Changes to a minibinder against an ABC-three component system protein

The target is an ABC-three component system protein from Enterobacterales, possibly a single domain of it.

Target sequence: MAGKRGSITENMNIALCDEVNGICPKCNKALLKKSGKSHVKVYEVAHIYPHSPRPHEIILLNNEKRLTTDVDDLGNLIALCKDCHKVFDNPRTVEGYREMCKIKTVSSQNAEIRRSLSTFHLTEEVKELIEKLASKIKQAQVNLDFDAKTIDTKLPDDNDFLLKLKVQGFVNYFYVDIKQLFHELDKAIPGTSELVYSEVKTHYLSLKRSGLDKEKAFDALVSWVHLTCQTKNKVASEVLISFFVQNCEVF

Starting binder sequence: MSRLSPSERRARRVIRALMRLLERGKITPEEFVRLLKRRLPNISPLELFINLIIYKIRSKRRRR

Here is the predicted structure of the unmutated complex.
């Protein structure tokens, strides 16, 4: 199969970069580099199932499910930094293929959620209801061992309003429980909570170098936990990252 | 993905079994962590903890 389709259209590049929120989904490097007042792309588009597979790659992947029938479909393409693209292709393995399929599926789902949220408009009635619920949660937790104002200081920008509501809600509802769960973890295996803190902090610091806005950084951290832990419960990842926003390892 | 490795499928079965005991109150969160780590020695600290969070979420959804 001799593929002569070498160029990726401008619209395809926009879609693929947006899908991964402007960062490499493997290593968190920024896929856009500032150059003056503009950004220059520093990523490559990888075919998840190879565009022109060599005979050994056909055999290697013979029993694997494809994400799409057309290898040039956006569903089979993913934006990666140059280093991660090279590692993925050299050599191709079944394990690497399966991992990239997972990354693609999670990235696509997150992008669809972001697009759905961006078209959502809260009516004044819904906003008032959300504010009343958030207020009741804050009042019920007034004697908690955390500062209720921390999220306000971490997410002061009106552009982060929906993220702030979500994070504040999870913190108000779960923070004390999560602290207790960390104590249970350490009772079982001493020192293990520090390993969780360190892993999350290290990953956040890698993302921080990319200059992402807070919504994109939050989503990237959630996706990373979701992928790393191989679970279907994305809410648990959001609860964890929200805890770390309050606990100041994130933001 | 339905194409988990044999070891990944075994790990998910172990997690589900211990999660059922935890959700039913037959073991504590501390016991859950110890048993899970014993059965899956290479489980990461992050994955151990995320399962405790899943337990808490489910526990709160069932309370009245």
């Amino acid at each position: 199969m001799a593929g002569k389709r070498g160029s990726i259209t401008e619209n395809m590049n926009i879609a693929l970069c947006d899908e991964v929120n402007g960062i490499c989904p493997k290593c968190n490097k920024a896929l856009l580099k500032k150059s003056g007042k503009s950004h220059v792309k520093v990523y490559e588009v990888a075919h998840i199932y190879p565009h022109s597979p060599r005979p050994h790659e056909i055999i290697l992947l013979n029993n694997e499910k494809r994400l799409t029938t057309d290898v040039d479909d956006l569903g089979n393409l993913i934006a990666l930094c140059k280093d991660c693209h090279k590692v993925f292709d050299n050599p191709r393995t079944v394990e690497g293929y399966r991992e990239m399929c997972k990354i693609k599926t999670v990235s696509s789902q997150n992008a669809e959620i972001r697009r759905s949220l961006s078209t959502f408009h809260l009516t004044e009635e819904v906003k008032e209801l959300i504010e009343k619920l958030a207020s009741k949660i804050k009042q019920a937790q007034v004697n908690l061992d955390f500062d209720a104002k921390t999220i306000d200081t971490k997410l002061p920008d009106d552009n982060d309003f929906l993220l702030k509501l979500k994070v504040q809600g999870f913190v108000n509802y779960f923070y004390v429980d999560i602290k207790q769960l960390f104590h249970e973890l350490d009772k079982a295996i001493p020192g293990t909570s520090e390993l969780v803190y360190s892993e999350v902090k290290t990953h956040y610091l890698s993302l921080k170098r990319s200059g992402l806005d807070k919504e994109k950084a939050f989503d990237a951290l959630v996706s990373w936990v979701h992928l790393t832990c191989q679970t279907k419960n994305k809410v648990a990842s959001e609860v964890l990252i929200s805890f770390f926003v309050q606990n100041c390892e994130v933001f | 993905m339905s194409r988990l490795s044999p070891s990944e499928r075994r790990a998910r079965r172990v997690i589900r079994a211990l999660m059922r005991l935890l959700e039913r109150g037959k073991i504590t969160p501390e016991e859950f962590v110890r048993l899970l780590k014993r059965r899956l020695p290479n489980i990461s600290p992050l994955e151990l903890f995320i399962n405790l969070i899943i337990y808490k979420i489910r526990s709160k959804r069932r309370r009245r």

Every structure and effect described here is a computed prediction, and none has been confirmed by experiment.

1. With I53W, predicted binding weakens sharply. In the starting design, I53 sits on the binder's third helix and fits among the target's I178, A236, V239 and L240, an entirely hydrophobic set of neighbors. With tryptophan there, the binder no longer finds a reliable position on the target, so there are no new contacts to read. The likely trouble is size, since a rigid indole needs far more room than isoleucine. The starting design remains the current lead.

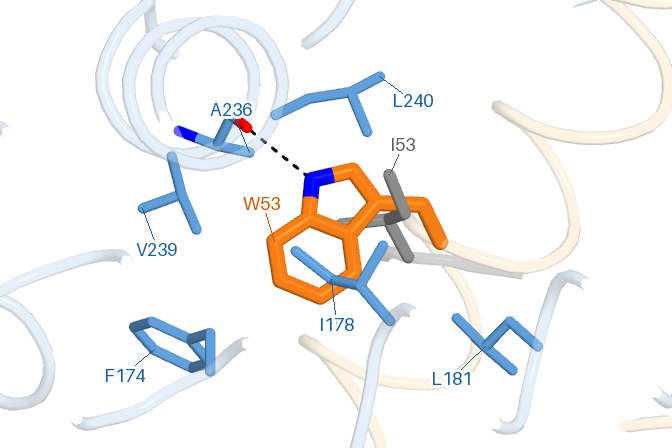
I53W among target residues F174, I178, L181, A236, V239 and L240, with the old side chain in gray, the new one in orange and the target's residues in blue. These views use one predicted model apiece and draw its polar contacts as dashes; some don't hold up in repeat predictions, and the text doesn't count them.

2. Next is E30Y/F49V, and predicted affinity for the target is about the same. E30, on the binder's second helix, forms a salt bridge with the target's K187 but also lies near the like charge of E184. Tyrosine gives up both interactions while still resting against K187 and A188. On the third helix, F49 reaches the target's I178, L181, F182, L185 and L240, whereas the smaller valine keeps only F182 and L240 and picks up V196. Nearby, the binder's K56 gains the target's L181, and its L46 loses E199. Both changes may be harmless, or a gain from one may cancel a loss from the other. Neither is carried forward.

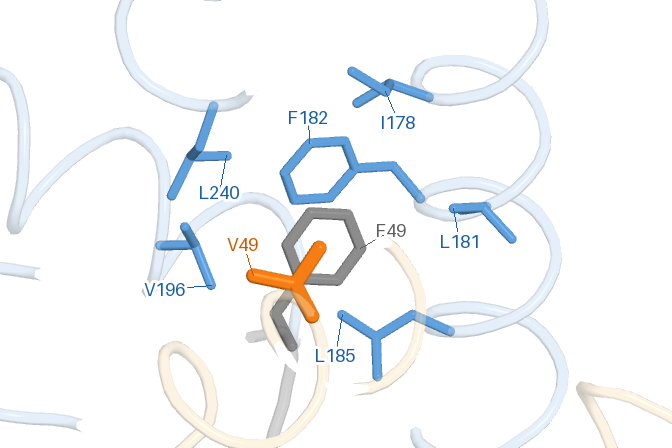
F49V with target residues I178, L181, F182, L185, V196 and L240.

3. Once L52N is introduced, the binder is predicted to bind much more weakly. L52, on the third helix, looks like a minor player, touching only the target's L181, yet the asparagine mutant has no dependable placement. A polar amide is a poor partner for a leucine side chain, and asparagine is also less comfortable in a helix. Either could contribute, and the current lead keeps L52.

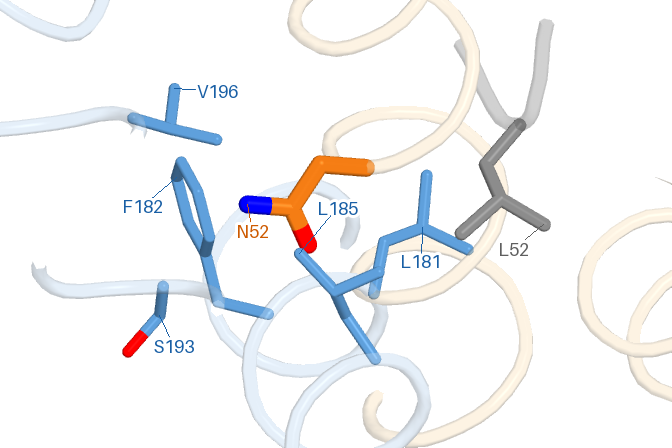
L52N laid onto the earlier design's pose, with target residues L181, F182, L185, S193 and V196.

4. Let's talk about R12S. It badly hurts predicted binding. R12 extends from the binder's first helix to hydrogen-bond with the backbone of Q230, in a target loop, and serine makes no lasting contact with the target. The binder's L52 and K56 gain contacts with the target's L185 and L181 respectively, but these do not compensate. Arginine's reach probably lets it tie the first helix to a loop that a short side chain cannot get to. R12 stays.

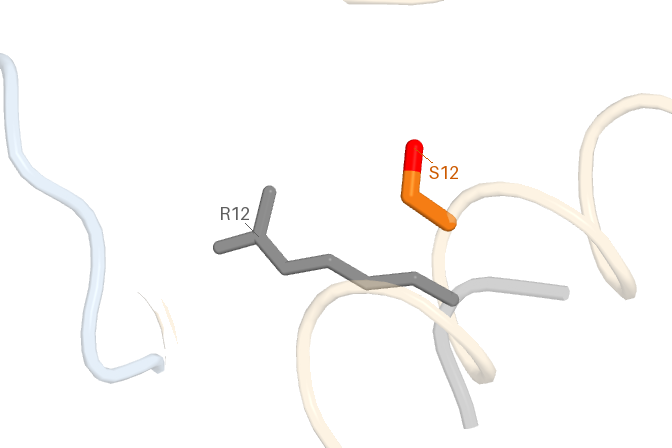
R12S, with the old binder laid onto the new pose and no target residue near enough to be drawn.

5. Computationally, the binder carrying R34M/I50Y binds far less favorably than the current lead. On the second helix, methionine preserves R34's contact with the target's A188 but cannot make its hydrogen bond to the K187 backbone. On the third helix, I50 nestles against the target's V225, C229, A236 and L240. Tyrosine loses L240, extends to T231 and S237, and hydrogen-bonds to T231 and the N233 backbone. The whole binder shifts, and its K56 meets the target's L181. The ring may be too long for this site, pushing the binder out of place despite the new hydrogen bonds, but the lost R34 bond could matter as well. Both changes are dropped.

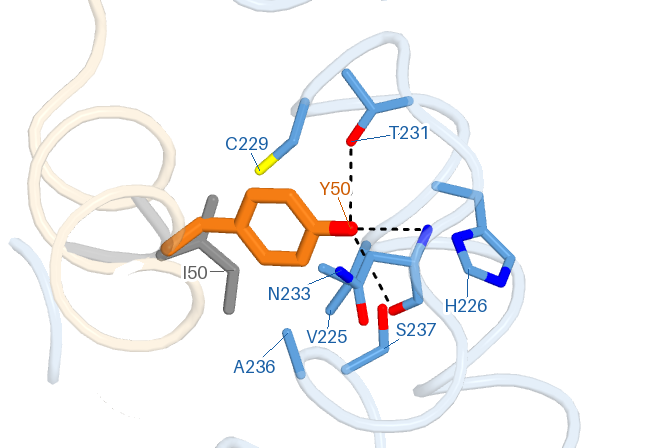
I50Y, with the old binder laid onto the new pose, beside target residues V225, H226, C229, T231, N233, A236 and S237.

6. With L52V, modelled binding falls steeply. Valine is hydrophobic, like the leucine that lies against the target's L181, yet the binder again fails to settle into a trustworthy pose. Polarity alone therefore cannot account for this position's sensitivity. Valine and asparagine both offer less nonpolar reach than leucine and both favor helices less, so fit and helix stability are plausible common causes. The current lead is unchanged.

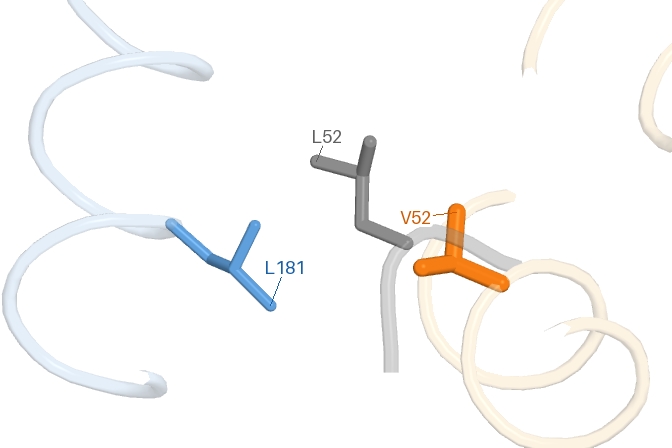
L52V laid onto the earlier design's pose, next to target residue L181.

7. For F49L/L52F, predicted affinity is much worse. The pair swaps an aromatic and an aliphatic side chain about one turn apart on the third helix. In the current lead, both residues touch the target's L181, with F49 also covering the hydrophobic surface around it, but the mutant cannot be placed with confidence. The overall composition is identical, so where the bulk sits appears to matter. Since valine at 49 is tolerated in mutant 2, L52F is the stronger suspect, though it is not tested alone. The swap is not kept.

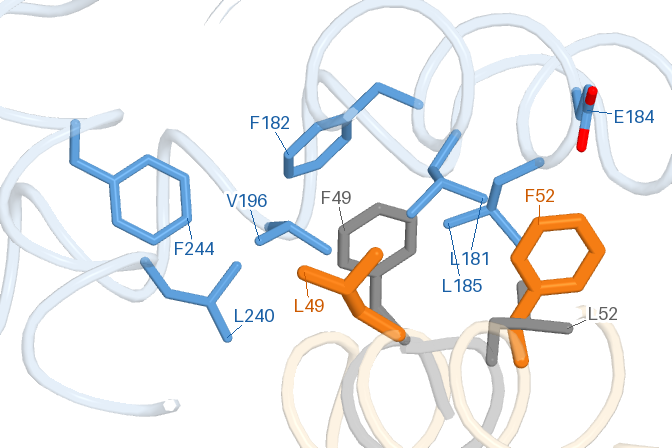
F49L/L52F with target residues L181, F182, E184, L185, V196, L240 and F244.

8. Once R3M/I57V is introduced, the design becomes a weaker binder in the prediction. R3, in a loop at the binder's N-terminus, has no consistent target partner, while methionine there touches the target's T105. On the third helix, I57 meets the target's F174, V235 and A236, and valine, shorter by one carbon, lets go of A236. The binder's F49 also gains the target's V196. Looser packing at 57 is a reasonable explanation, although an effect of R3M cannot be excluded. The starting design is still the current lead.

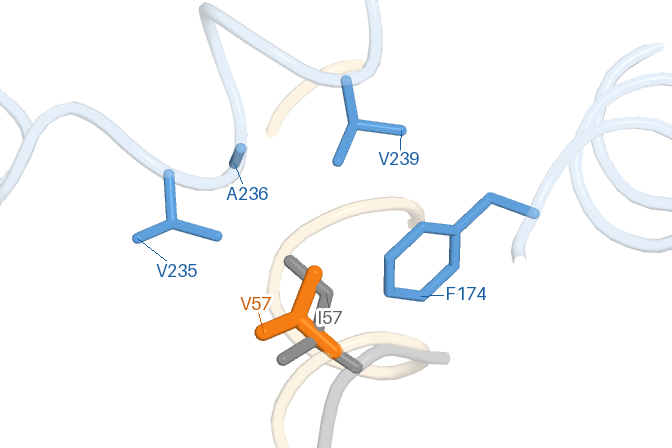
I57V with target residues F174, V235, A236 and V239.

9. Now take E30V. It helps predicted binding to the target. Valine gives up the salt bridge to the target's K187, but it also removes the negative charge beside E184, and it lies against E184, K187 and A188 together. The binder's K56 picks up the target's L181 too. Glutamate and lysine have nonpolar stems that a small hydrophobic residue can rest on, and this contact, with the repulsion gone, seems to be worth more than the salt bridge. Tyrosine also removes the charge in mutant 2, but F49V obscures its effect there. The E30V mutant becomes the current lead.

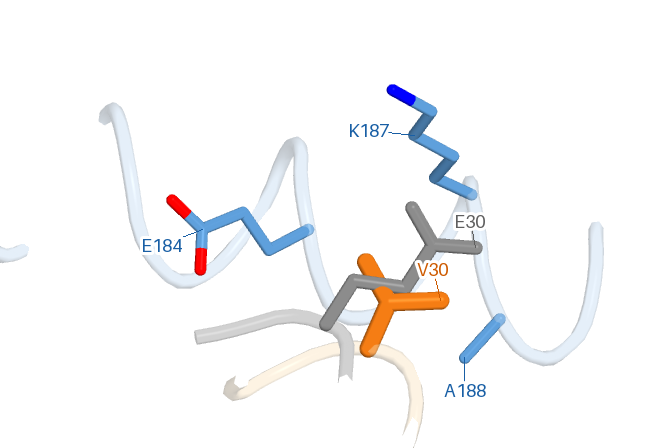
E30V with target residues E184, K187 and A188.

10. In the calculation, the binder carrying L52A compares very unfavorably with the current lead. In that lead, L52 lies across both L181 and L185 of the target, and cutting it back to a methyl group leaves the binder without a well-defined pose. Alanine is an excellent helix former, so poor helix propensity cannot be the whole story at 52. What asparagine, valine and alanine all lack is leucine's nonpolar reach, which is probably what the site needs. The current lead stands.

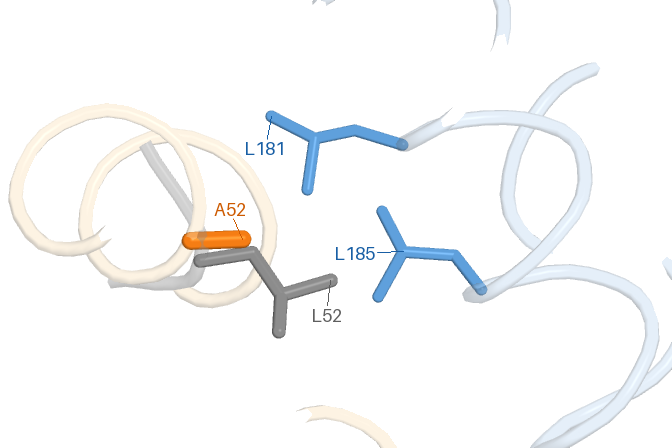
L52A with target residues L181 and L185.

11. With E47R/F49M, predicted binding improves. E47, on the third helix, only leans on the target's C229. Arginine keeps that contact, adds a hydrogen bond to the C229 backbone and reaches Q230, which makes chemical sense because it can donate to a backbone carbonyl and glutamate cannot. Methionine at 49 holds on to the target's L181, F182 and L185 while releasing I178 and L240. Elsewhere, the binder's E8 settles against the target's Q230, L46 gains V225 and L48 gains L185. A flexible methionine may let the helix seat more closely, but the credit cannot be divided between the two changes. Both join E30V in the new current lead.

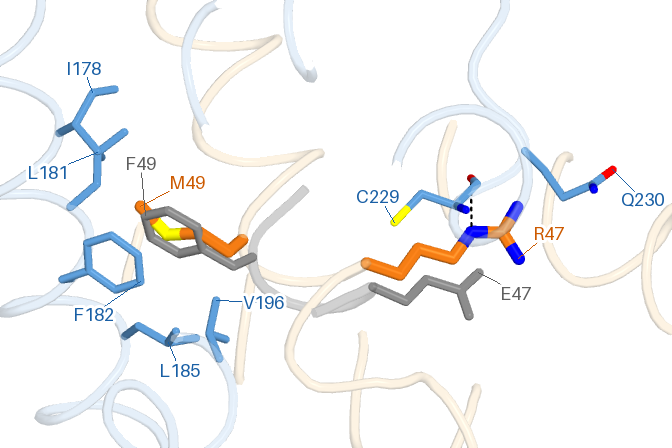
E47R/F49M with target residues I178, L181, F182, L185, V196, C229 and Q230.

12. With R47W in place, expected affinity drops a long way. The local contacts do little to explain this, because tryptophan also touches the target's C229 and Q230 and hydrogen-bonds to the C229 backbone. The visible loss is the hydrogen bond from the binder's R12 to the target's Q230. The bulky ring may disturb that pairing, which would fit the cost of R12S, and the missing positive charge could also play a part. The current lead keeps R47.

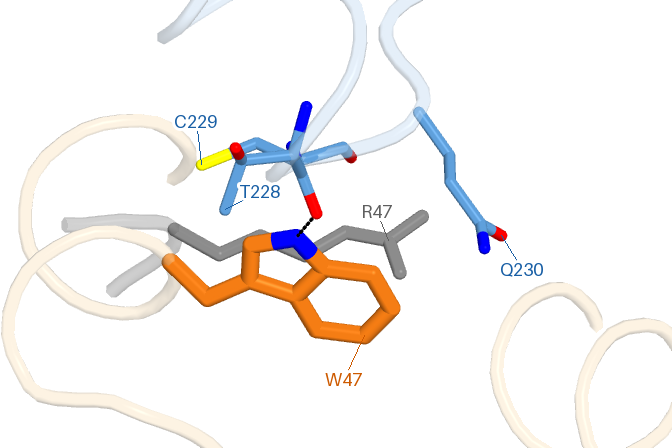
R47W with target residues T228, C229 and Q230.

13. Once L48I/L52G is introduced, the binder is expected to be a far weaker one. In the current lead, L48 rests on the target's L185, and L52 spans L181 and L185. Isoleucine at 48 only grazes L185, and glycine at 52 hardly meets L181. A new salt bridge between the binder's K56 and the target's D177 does not make up the difference. Glycine removes the side chain and tends to destabilize helices, so given the other results at 52 it could suffice to explain the loss, though L48I may add to it. Neither change is retained.

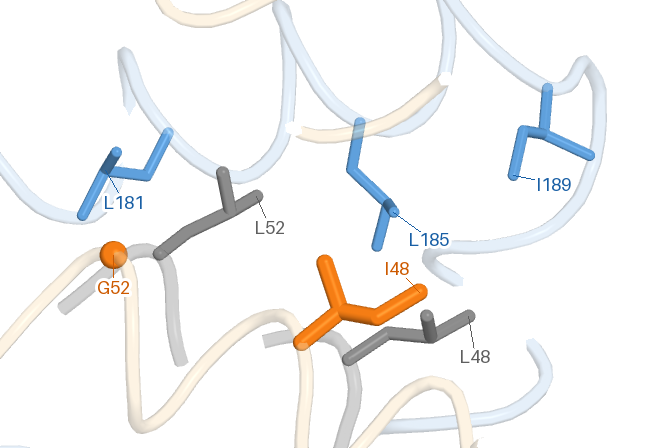
L48I/L52G with target residues L181, L185 and I189.

14. Consider I50K. It does serious harm to predicted binding. Lysine keeps the target's C229 and A236 but abandons V225 and L240, instead meeting T231 and hydrogen-bonding to H226, T231 and S237. The binder's R12 moves its hydrogen bond from the side chain of the target's Q230 to the backbone, R47 loses Q230, and I54 gains N233. As with tyrosine in mutant 5, a longer side chain finds polar partners while losing L240. Those bonds apparently cannot repay the lost hydrophobic fit, and here there is also the likely cost of partly burying a charge. I50 stays in the current lead.

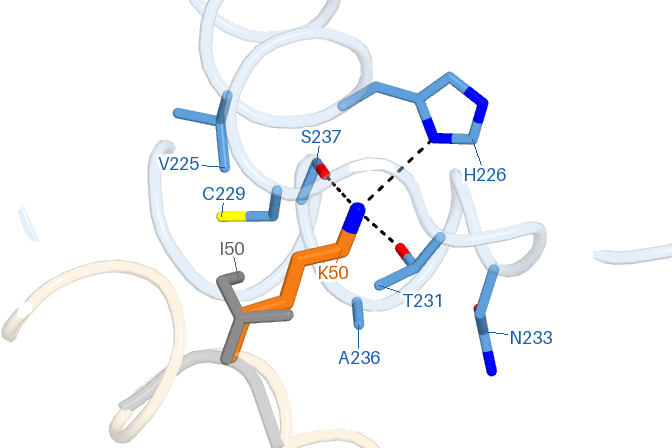
I50K with target residues V225, H226, C229, T231, N233, A236 and S237.

15. As modelled, the binder carrying M49E/L52F binds much less favorably than the current lead. M49 and L52 normally share the target's L181 and L185, with M49 also touching F182, but this mutant yields no credible arrangement of the complex. Glutamate would put a charge on a hydrophobic surface with nothing to balance it, and phenylalanine at 52 also appears in mutant 7, which fares similarly. Either change could be enough, and neither is adopted.

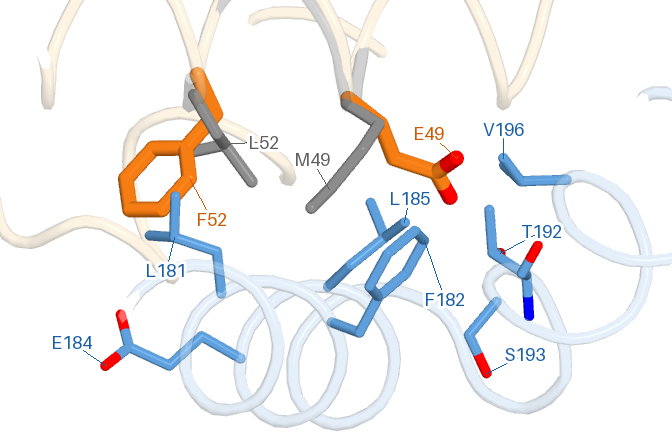
M49E/L52F laid onto the earlier design's pose, with target residues L181, F182, E184, L185, T192, S193 and V196.

The best design overall is mutant 11, which carries E30V/E47R/F49M. It is predicted to bind far better than the starting design, and its interface is modelled with confidence.

Final binder sequence: MSRLSPSERRARRVIRALMRLLERGKITPVEFVRLLKRRLPNISPLRLMINLIIYKIRSKRRRR

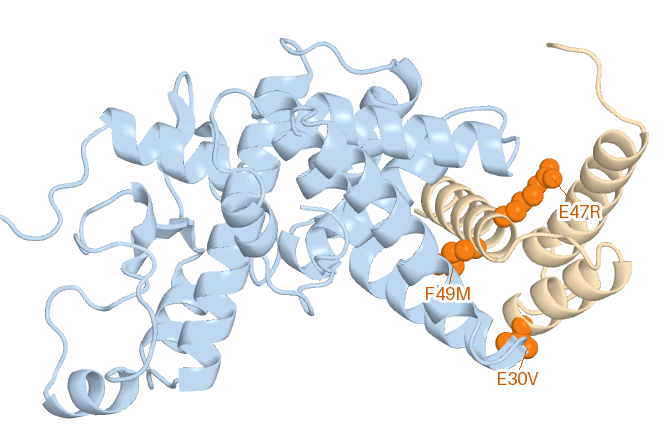
The final complex, with the target in pale blue, the binder in pale orange and the side chains that differ from the start as orange spheres.

The predictions favor a binder that lays closely fitting aliphatic side chains from its third helix along the target's hydrophobic surface. They favor leucine at 52 against L181 and L185, isoleucine at 50 against V225, C229, A236 and L240, and isoleucine at 53 against I178, A236, V239 and L240. Isoleucine also seems preferable at 57, near F174 and V235. Position 49 is more forgiving, with phenylalanine, valine and methionine all appearing in designs that hold up, and methionine in the best.

Around this core, the predictions favor a small nonpolar residue at binder position 30, beside the target's E184 and K187, and long hydrogen-bond donors at the C229–Q230 end, namely R12 and probably R47. The binder's R34 hydrogen-bonds to the target's K187 backbone, and K60 and R61 form salt bridges with D177 and E125, though none of these is tested alone. The things to avoid are tryptophan at 47 or 53, shortening R12, replacing L52, and long polar or charged side chains in the core, where even new hydrogen bonds do not appear to make up for lost hydrophobic packing.